The target was a proteinase inhibitor I42 chagasin domain-containing protein from Odoribacter, or possibly one domain of it: MKHRKIVKASEGGVFREELTVGGYLEVQMQFSGGTGFRWYATGSPESQKYLISSVVHPGHRPGEVNISRFVYMFPVYGNFILHFELKREWEKSPPKRRVQVYVKVV

The starting design was a 76-residue minibinder: MEKLFELEDDNASVTIFEYEDEGGERYSIADVTVNGEDFTFENMLLPEVTEEDKELDQLKIEVFKEDVLDFVEDLQ

Structure prediction before any mutation:
């Protein structure tokens, strides 16, 4: 397993990270099961192209939180903005939480 | 539907296959059973795999597989 820079962003907000080309970034965000809320990557097609893997680790017991893990690798230099929204798939209202991760790739 | 990976032992079963939906979106789909519990995961692949994008598409397949196997190991 290649080394990954970890961003824990469960409470929402704006994060700034620097990566080298070919480096891996993992964004981790918790959410409660059974509510219908889930984290979605909602960024531009350009940023979503480099979303390499997404796996949700569910809680094992009632009341345990789930963890979304979104893994990125950027093969090119640049500046990228990753967007994530905590929302229910069927709702059109504003998301409950938002995350932005500004990634500078050198 | 193409099978990409399969592993089965006494307490775990993992099958990963490529699926293309009606709109042409491509996914890796993982069907997992661990200790009697079933899980399904999806990871979007590139919709059109050009020569330029082959390595990225393959990387998505391999890293998703690794992350699914890590999930299985953590549950055992």
């Amino acid at each position: 397993m290649k080394h990954r820079k970890i961003v824990k962003a469960s409470e929402g907000g704006v994060f700034r990270e620097e990566l080298t080309v070919g480096g891996y970034l993992e964004v981790q965000m918790q959410f409660s099961g059974g509510t219908g809320f889930r984290w979605y990557a909602t960024g531009s097609p350009e940023s979503q192209k480099y979303l390499i893997s997404s796996v949700v680790h569910p809680g094992h017991r009632p009341g345990e939180v789930n963890i979304s893990r979104f893994v990125y690798m950027f093969p090119v230099y640049g500046n990228f903005i990753l967007h994530f929204e905590l929302k229910r798939e069927w709702e059109k209202s504003p998301p409950k939480r938002r995350v932005q991760v500004y990634v500078k790739v050198v | 539907m193409e099978k990409l990976f399969e592993l089965e032992d006494d307490n775990a079963s993992v099958t990963i296959f490529e699926y293309e939906d009606e709109g042409g979106e491509r996914y890796s789909i993982a069907d997992v059973t661990v200790n009697g519990e079933d899980f399904t995961f999806e990871n979007m692949l590139l919709p059109e795999v050009t020569e330029e994008d082959k390595e990225l598409d393959q990387l998505k397949i391999e890293v998703f597989k690794e992350d699914v196997l890590d999930f299985v190991e953590d549950l055992q």

The site centred on the target strand from Ile52 to His57 and the following loop, Pro58 to His60. The binder met it with its helix and with Phe39, Phe41 and Asn43 of its fourth strand. All structures and effects described here were predicted by a structural model and, though plausible, remain unverified.

The first variant changed binder asparagine 43 to leucine and aspartate 67 to tryptophan, and scored far below the starting design, the initial template. Asn43 had hydrogen-bonded to the target backbone at Ile52 and Ser54, while helical Asp67 had paired with target Arg4 and Ser53. Neither replacement suited those bonds, but the binder could not be placed reliably, leaving the cause uncertain.

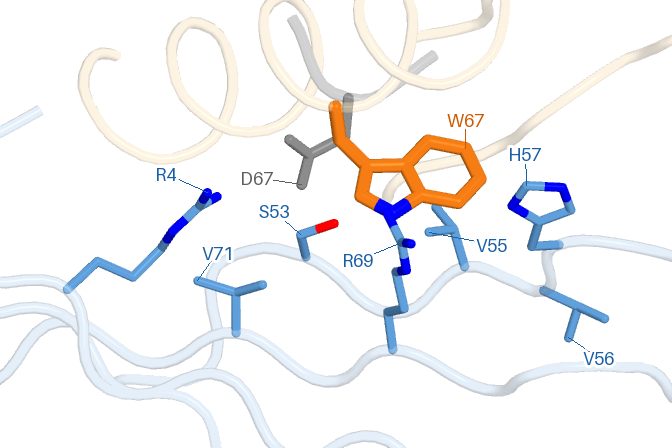
Aspartate 67 to tryptophan is shown near target Arg4, Ser53 and Val55, with the old side chain gray, the new one orange and target residues blue. Here and below, any dashes link polar atoms that lie close in one sampled model; the discussion ignores those that don't recur across predictions.

With leucine 56 to aspartate, aspartate 67 to glutamate and valine 68 to asparagine, the modelled interface deteriorated sharply. Binder Leu56 had rested against target Lys49 and Tyr50, and Val68 had grazed target Val55. No dependable binding arrangement emerged, perhaps because the helix had lost hydrophobic surface.

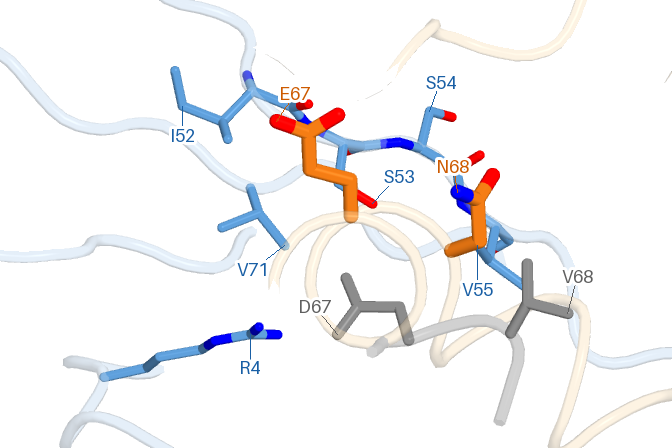
Aspartate 67 to glutamate and valine 68 to asparagine are overlaid on the template's pose near target Arg4, Ser53 and Val55.

Aspartate 67 to leucine with leucine 75 to arginine improved the modelled interface. Leu67 gave up the salt bridge to target Arg4 but lay against Ser53, Val55, Arg69 and Val71, with a backbone hydrogen bond to His57. Arg75 kept the contact with target His60 and added hydrogen bonds to the backbone of Pro58 and Gly59. Leucine plausibly suited the valine patch, and arginine the loop's carbonyls, although their contributions were not separated. Elsewhere, binder Lys60 gained a bond to the target's Ile52 backbone, while Asp53 and Leu56 lost contact with target Lys49. This variant became the template.

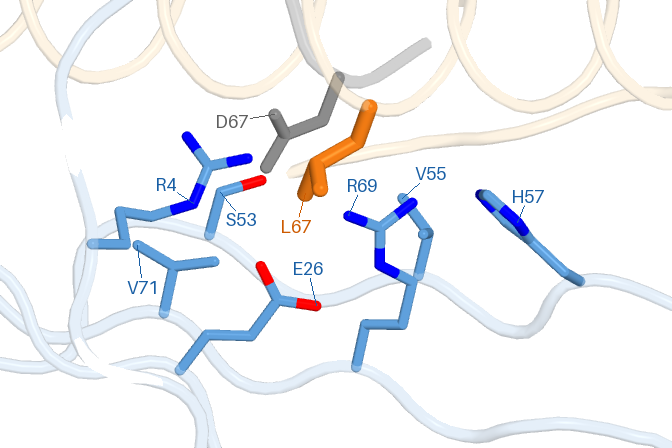
Aspartate 67 to leucine is shown among target Arg4, Ser53, Val55, Arg69 and Val71.

Phenylalanine 71 to tryptophan with arginine 75 to glutamine was expected to hurt. The larger ring touched the same target residues, His57 and Pro58. The shorter Gln75 bonded to target His60 instead of the Pro58 and Gly59 backbone, which may have been a poor exchange.

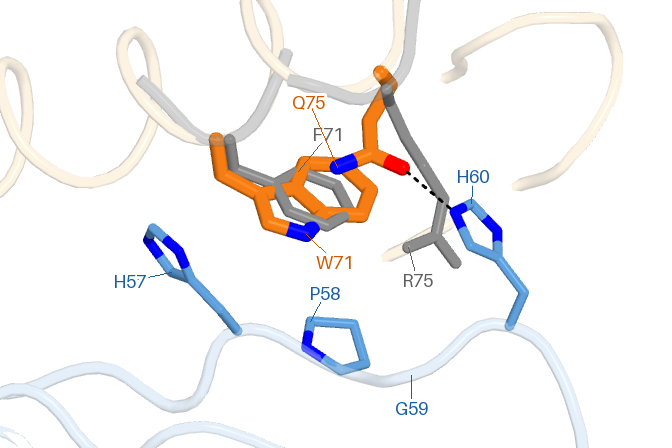
Phenylalanine 71 to tryptophan and arginine 75 to glutamine appear beside target His57 through His60.

A variant combining glycine 23 to lysine, glutamate 42 to proline and aspartate 53 to asparagine scored above the template. Binder loop positions 23 and 53 had no lasting target contact before or after, and strand position 42 only brushed target Ser54. The contacts did not explain the gain. All three mutations were carried into the new template.

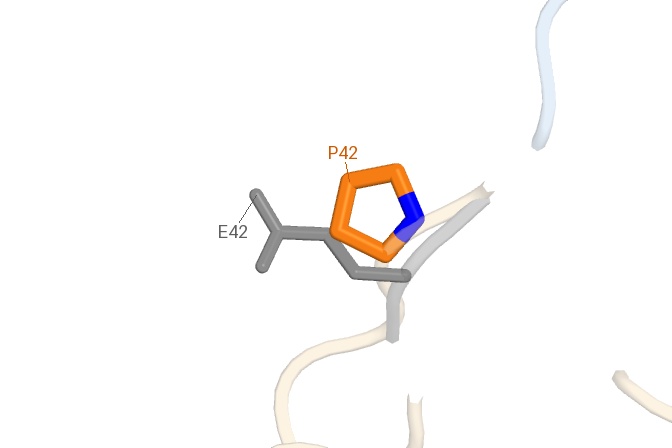
Glutamate 42 to proline is shown, with no target residue close enough to draw.

Leucine 59 to isoleucine with isoleucine 61 to valine left the modelled interface about as good as before. Binder residue 59 shifted from target Ile52 to Tyr24, apparently an even hydrophobic trade, while residue 61 stayed out of the interface. The template was retained.

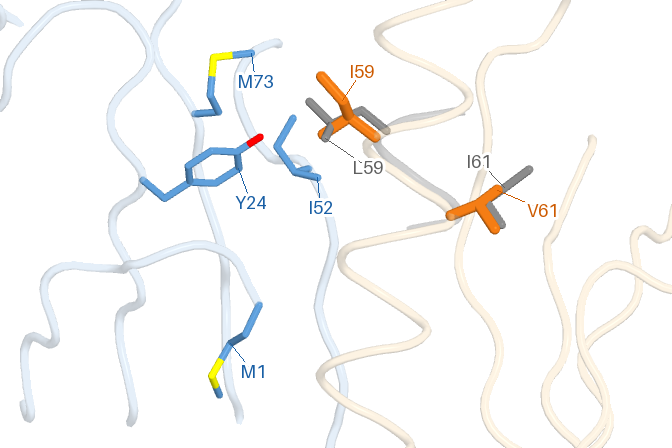
Leucine 59 to isoleucine and isoleucine 61 to valine appear with target Tyr24, Ile52 and Met73.

After phenylalanine 71 to asparagine, aspartate 74 to serine and arginine 75 to methionine, the modelled interface deteriorated greatly. New hydrogen bonds joined binder Asn71 to target Val56 and Arg69, and Ser74 to target His57. They apparently could not make up for losing the aromatic ring against target His57 and Pro58 and the arginine's bonds to the loop backbone.

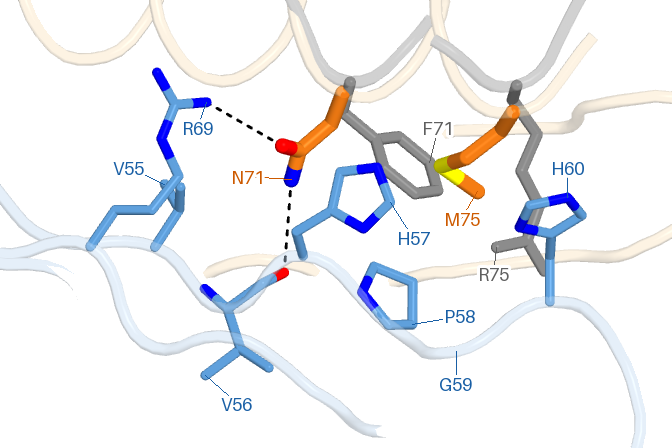
Phenylalanine 71 to asparagine and arginine 75 to methionine are shown with target Val56, His57, Pro58 and Arg69.

Leucine 56 to methionine with lysine 60 to arginine scored below the template. Met56 made fuller contact with target Ile52. However, binder Lys60 had bonded to the backbone of both target Leu51 and Ile52, whereas Arg60 bonded only to Leu51. Lysine's compact ammonium group may have fitted these carbonyls better than arginine's flat guanidinium.

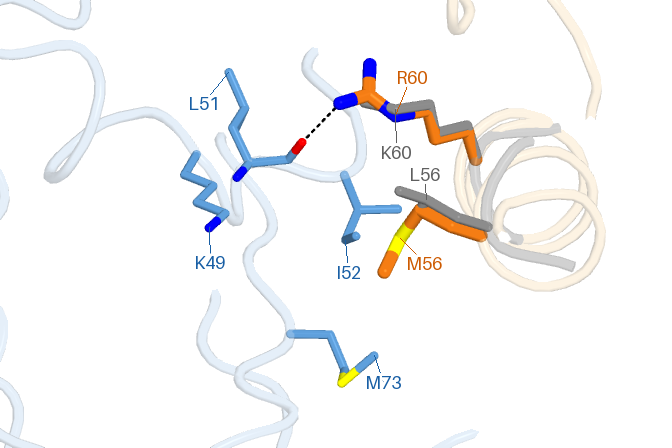
Lysine 60 to arginine and leucine 56 to methionine appear near target Leu51 and Ile52.

Glutamate 2 to lysine, leucine 59 to isoleucine and lysine 60 to arginine were together expected to hurt. Binder residue 2 lay outside the interface, and Ile59 again met target Tyr24. Arg60 bonded to the target backbone at Lys49 instead of Leu51 and Ile52. New packing by binder Met44 against target Ile52 and Ser53 seemingly did not compensate.

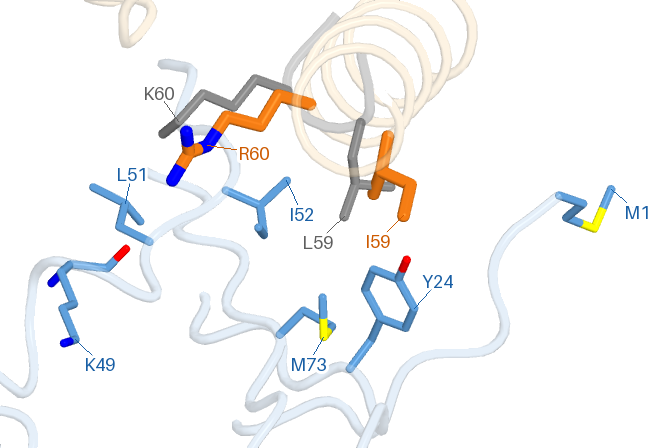
Lysine 60 to arginine and leucine 59 to isoleucine are shown with target Tyr24, Lys49, Leu51 and Ile52.

With methionine 44 to lysine, valine 49 to glutamate and lysine 60 to arginine, the modelled interface deteriorated. Binder positions 44 and 49 had no persistent target partners in either design. Arg60 lacked the bond to the target's Ile52 backbone, again casting suspicion on that mutation.

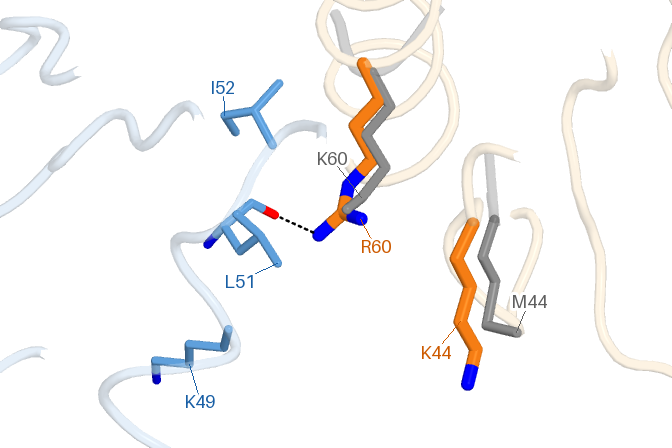
Lysine 60 to arginine and methionine 44 to lysine appear with target Lys49, Leu51 and Ile52.

Aspartate 9 to glutamate with leucine 59 to isoleucine scored about level with the template and was not adopted. Binder residue 9 stayed clear of the target, and Ile59 touched both target Tyr24 and Ile52. Position 59 thus seemed to accept either aliphatic isomer.

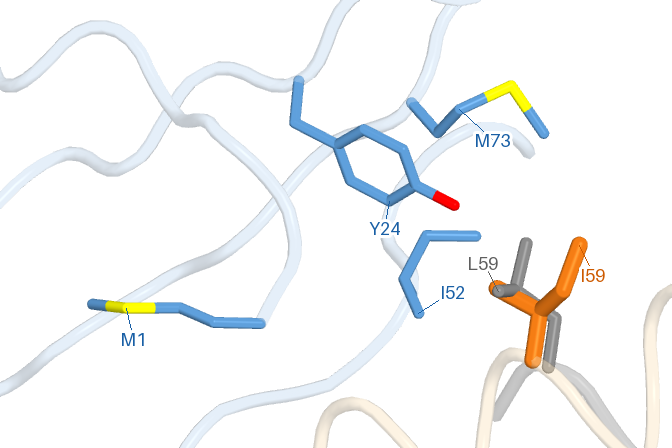
Leucine 59 to isoleucine is shown among target Met1, Tyr24, Ile52 and Met73.

Pairing tyrosine 19 to histidine with lysine 60 to arginine gave a variant that scored below the template. Arg60 still leaned on target Ile52 but no longer bonded to its backbone. Binder residue 19 did not engage the target, although an effect on the binder's own fold could not be excluded.

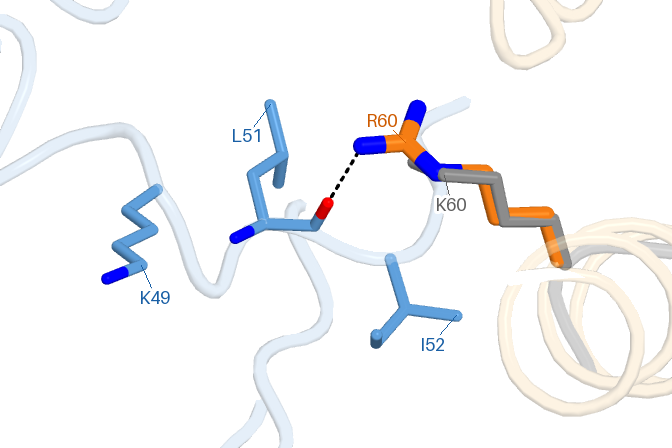
Lysine 60 to arginine appears beside target Lys49, Leu51 and Ile52.

The combination of lysine 3 to isoleucine, leucine 56 to methionine and lysine 60 to arginine was expected to hurt. Binder residue 3 remained off the interface, while Met56 and Leu59 gained packing against target Ile52 and Met73, respectively. That apparently did not offset Arg60's missing bond to the Ile52 backbone and Leu67's lost contact with target Ser54.

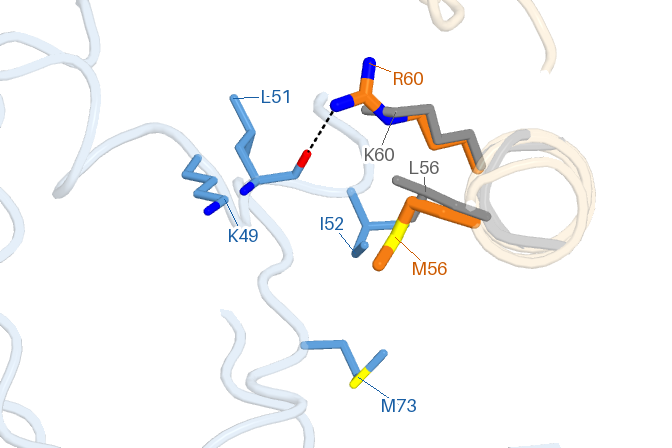
Lysine 60 to arginine and leucine 56 to methionine are shown with target Leu51, Ile52 and Met73.

A variant carrying phenylalanine 41 to valine, lysine 60 to glutamate and valine 63 to serine scored far below the template. Binder Phe41 had covered target Pro58, and Val63 had nestled against target Ile52, Ser53 and Val71. The replacements offered less hydrophobic surface, and glutamate could not donate lysine's hydrogen bonds. Any of these might have mattered, but the complex was too uncertain to interpret.

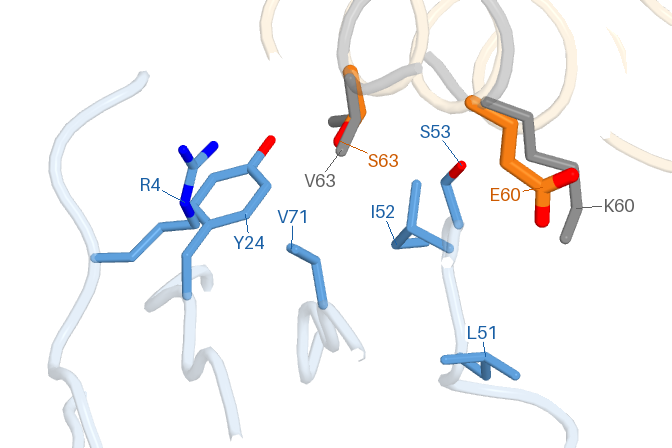
Valine 63 to serine and lysine 60 to glutamate are overlaid on the template's pose near target Leu51, Ile52, Ser53 and Val71.

With lysine 60 to glutamate, leucine 67 to glutamine and phenylalanine 71 to aspartate, the modelled interface deteriorated severely. The binder had no trustworthy placement. Removing a hydrogen-bond donor and two hydrophobic side chains probably stripped the helix of anchors along the target from Leu51 to Pro58.

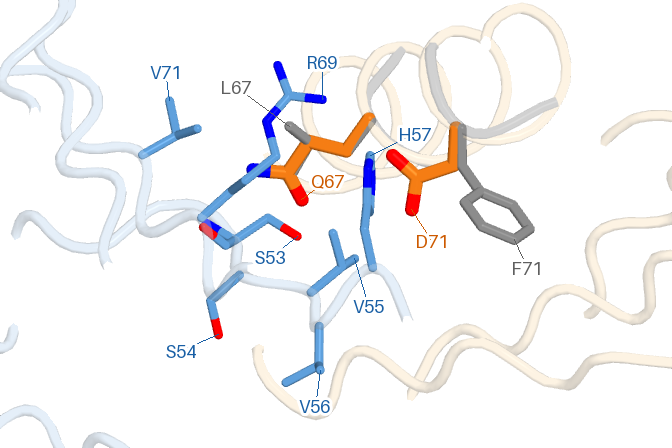
Leucine 67 to glutamine and phenylalanine 71 to aspartate are overlaid on the template's pose near target Val55, His57, Arg69 and Val71.

Leucine 59 to isoleucine with lysine 60 to arginine scored below the template. Ile59 moved to target Tyr24, and Arg60 touched target Ile52 without bonding to the backbone. Because Ile59 had been tolerated in variants that kept Lys60, arginine was the likelier cause.

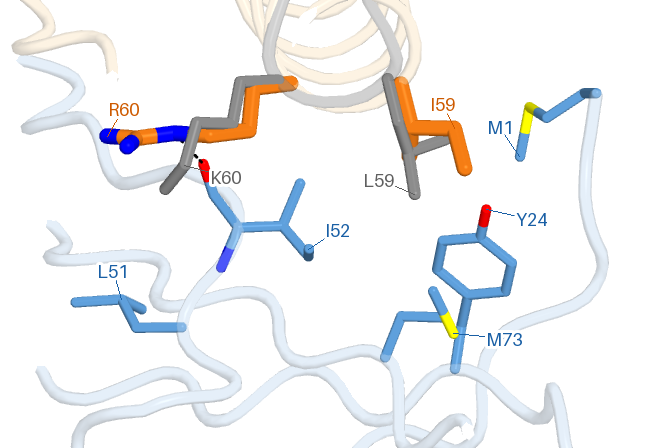
Lysine 60 to arginine and leucine 59 to isoleucine appear with target Tyr24, Leu51 and Ile52.

The best design overall had this sequence: MEKLFELEDDNASVTIFEYEDEKGERYSIADVTVNGEDFTFPNMLLPEVTEENKELDQLKIEVFKELVLDFVEDRQ

It carried glycine 23 to lysine, glutamate 42 to proline, aspartate 53 to asparagine, aspartate 67 to leucine and leucine 75 to arginine. It scored far above the starting design, and its interface was predicted with confidence.

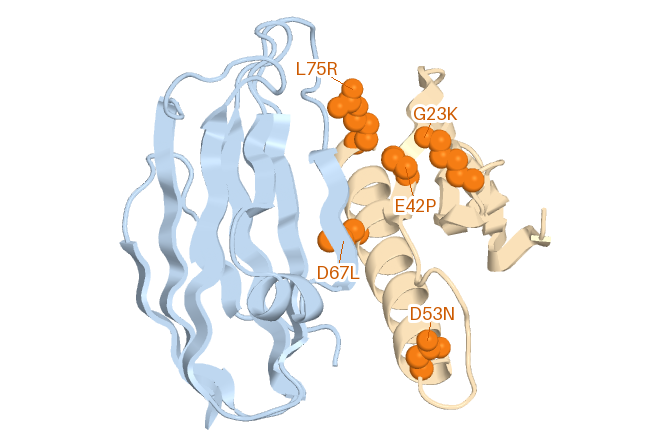
The final complex is shown with the target pale blue, the binder pale orange and side chains differing from the start as orange spheres.

The predictions favored a binder helix with a hydrophobic middle and hydrogen-bond donors on either side. Val63, Phe64 and Leu67 covered the target patch formed by Ile52, Val55 and Val71, with leucine or isoleucine acceptable at binder position 59. Aromatic Phe71 lay on target His57 and Pro58, joined at the proline by binder Phe39 and Phe41. Flanking these, lysine at 60 bonded to the target backbone at Leu51 and Ile52, and arginine at 75 did so at Pro58 and Gly59. Binder Asn43 bonded to target Ser53, while Glu66 and Asp70 paired with target Arg4, and Asp70 also with Arg69, so no acid was needed at 67 to meet those charges.

The predictions disfavored variants with arginine or glutamate at 60, glutamine or methionine at 75, or polar side chains at 63, 67 or 71, as well as those with tryptophan at 67 or 71. Since mutations always came in groups, these preferences were inferences, the best supported being lysine over arginine at position 60.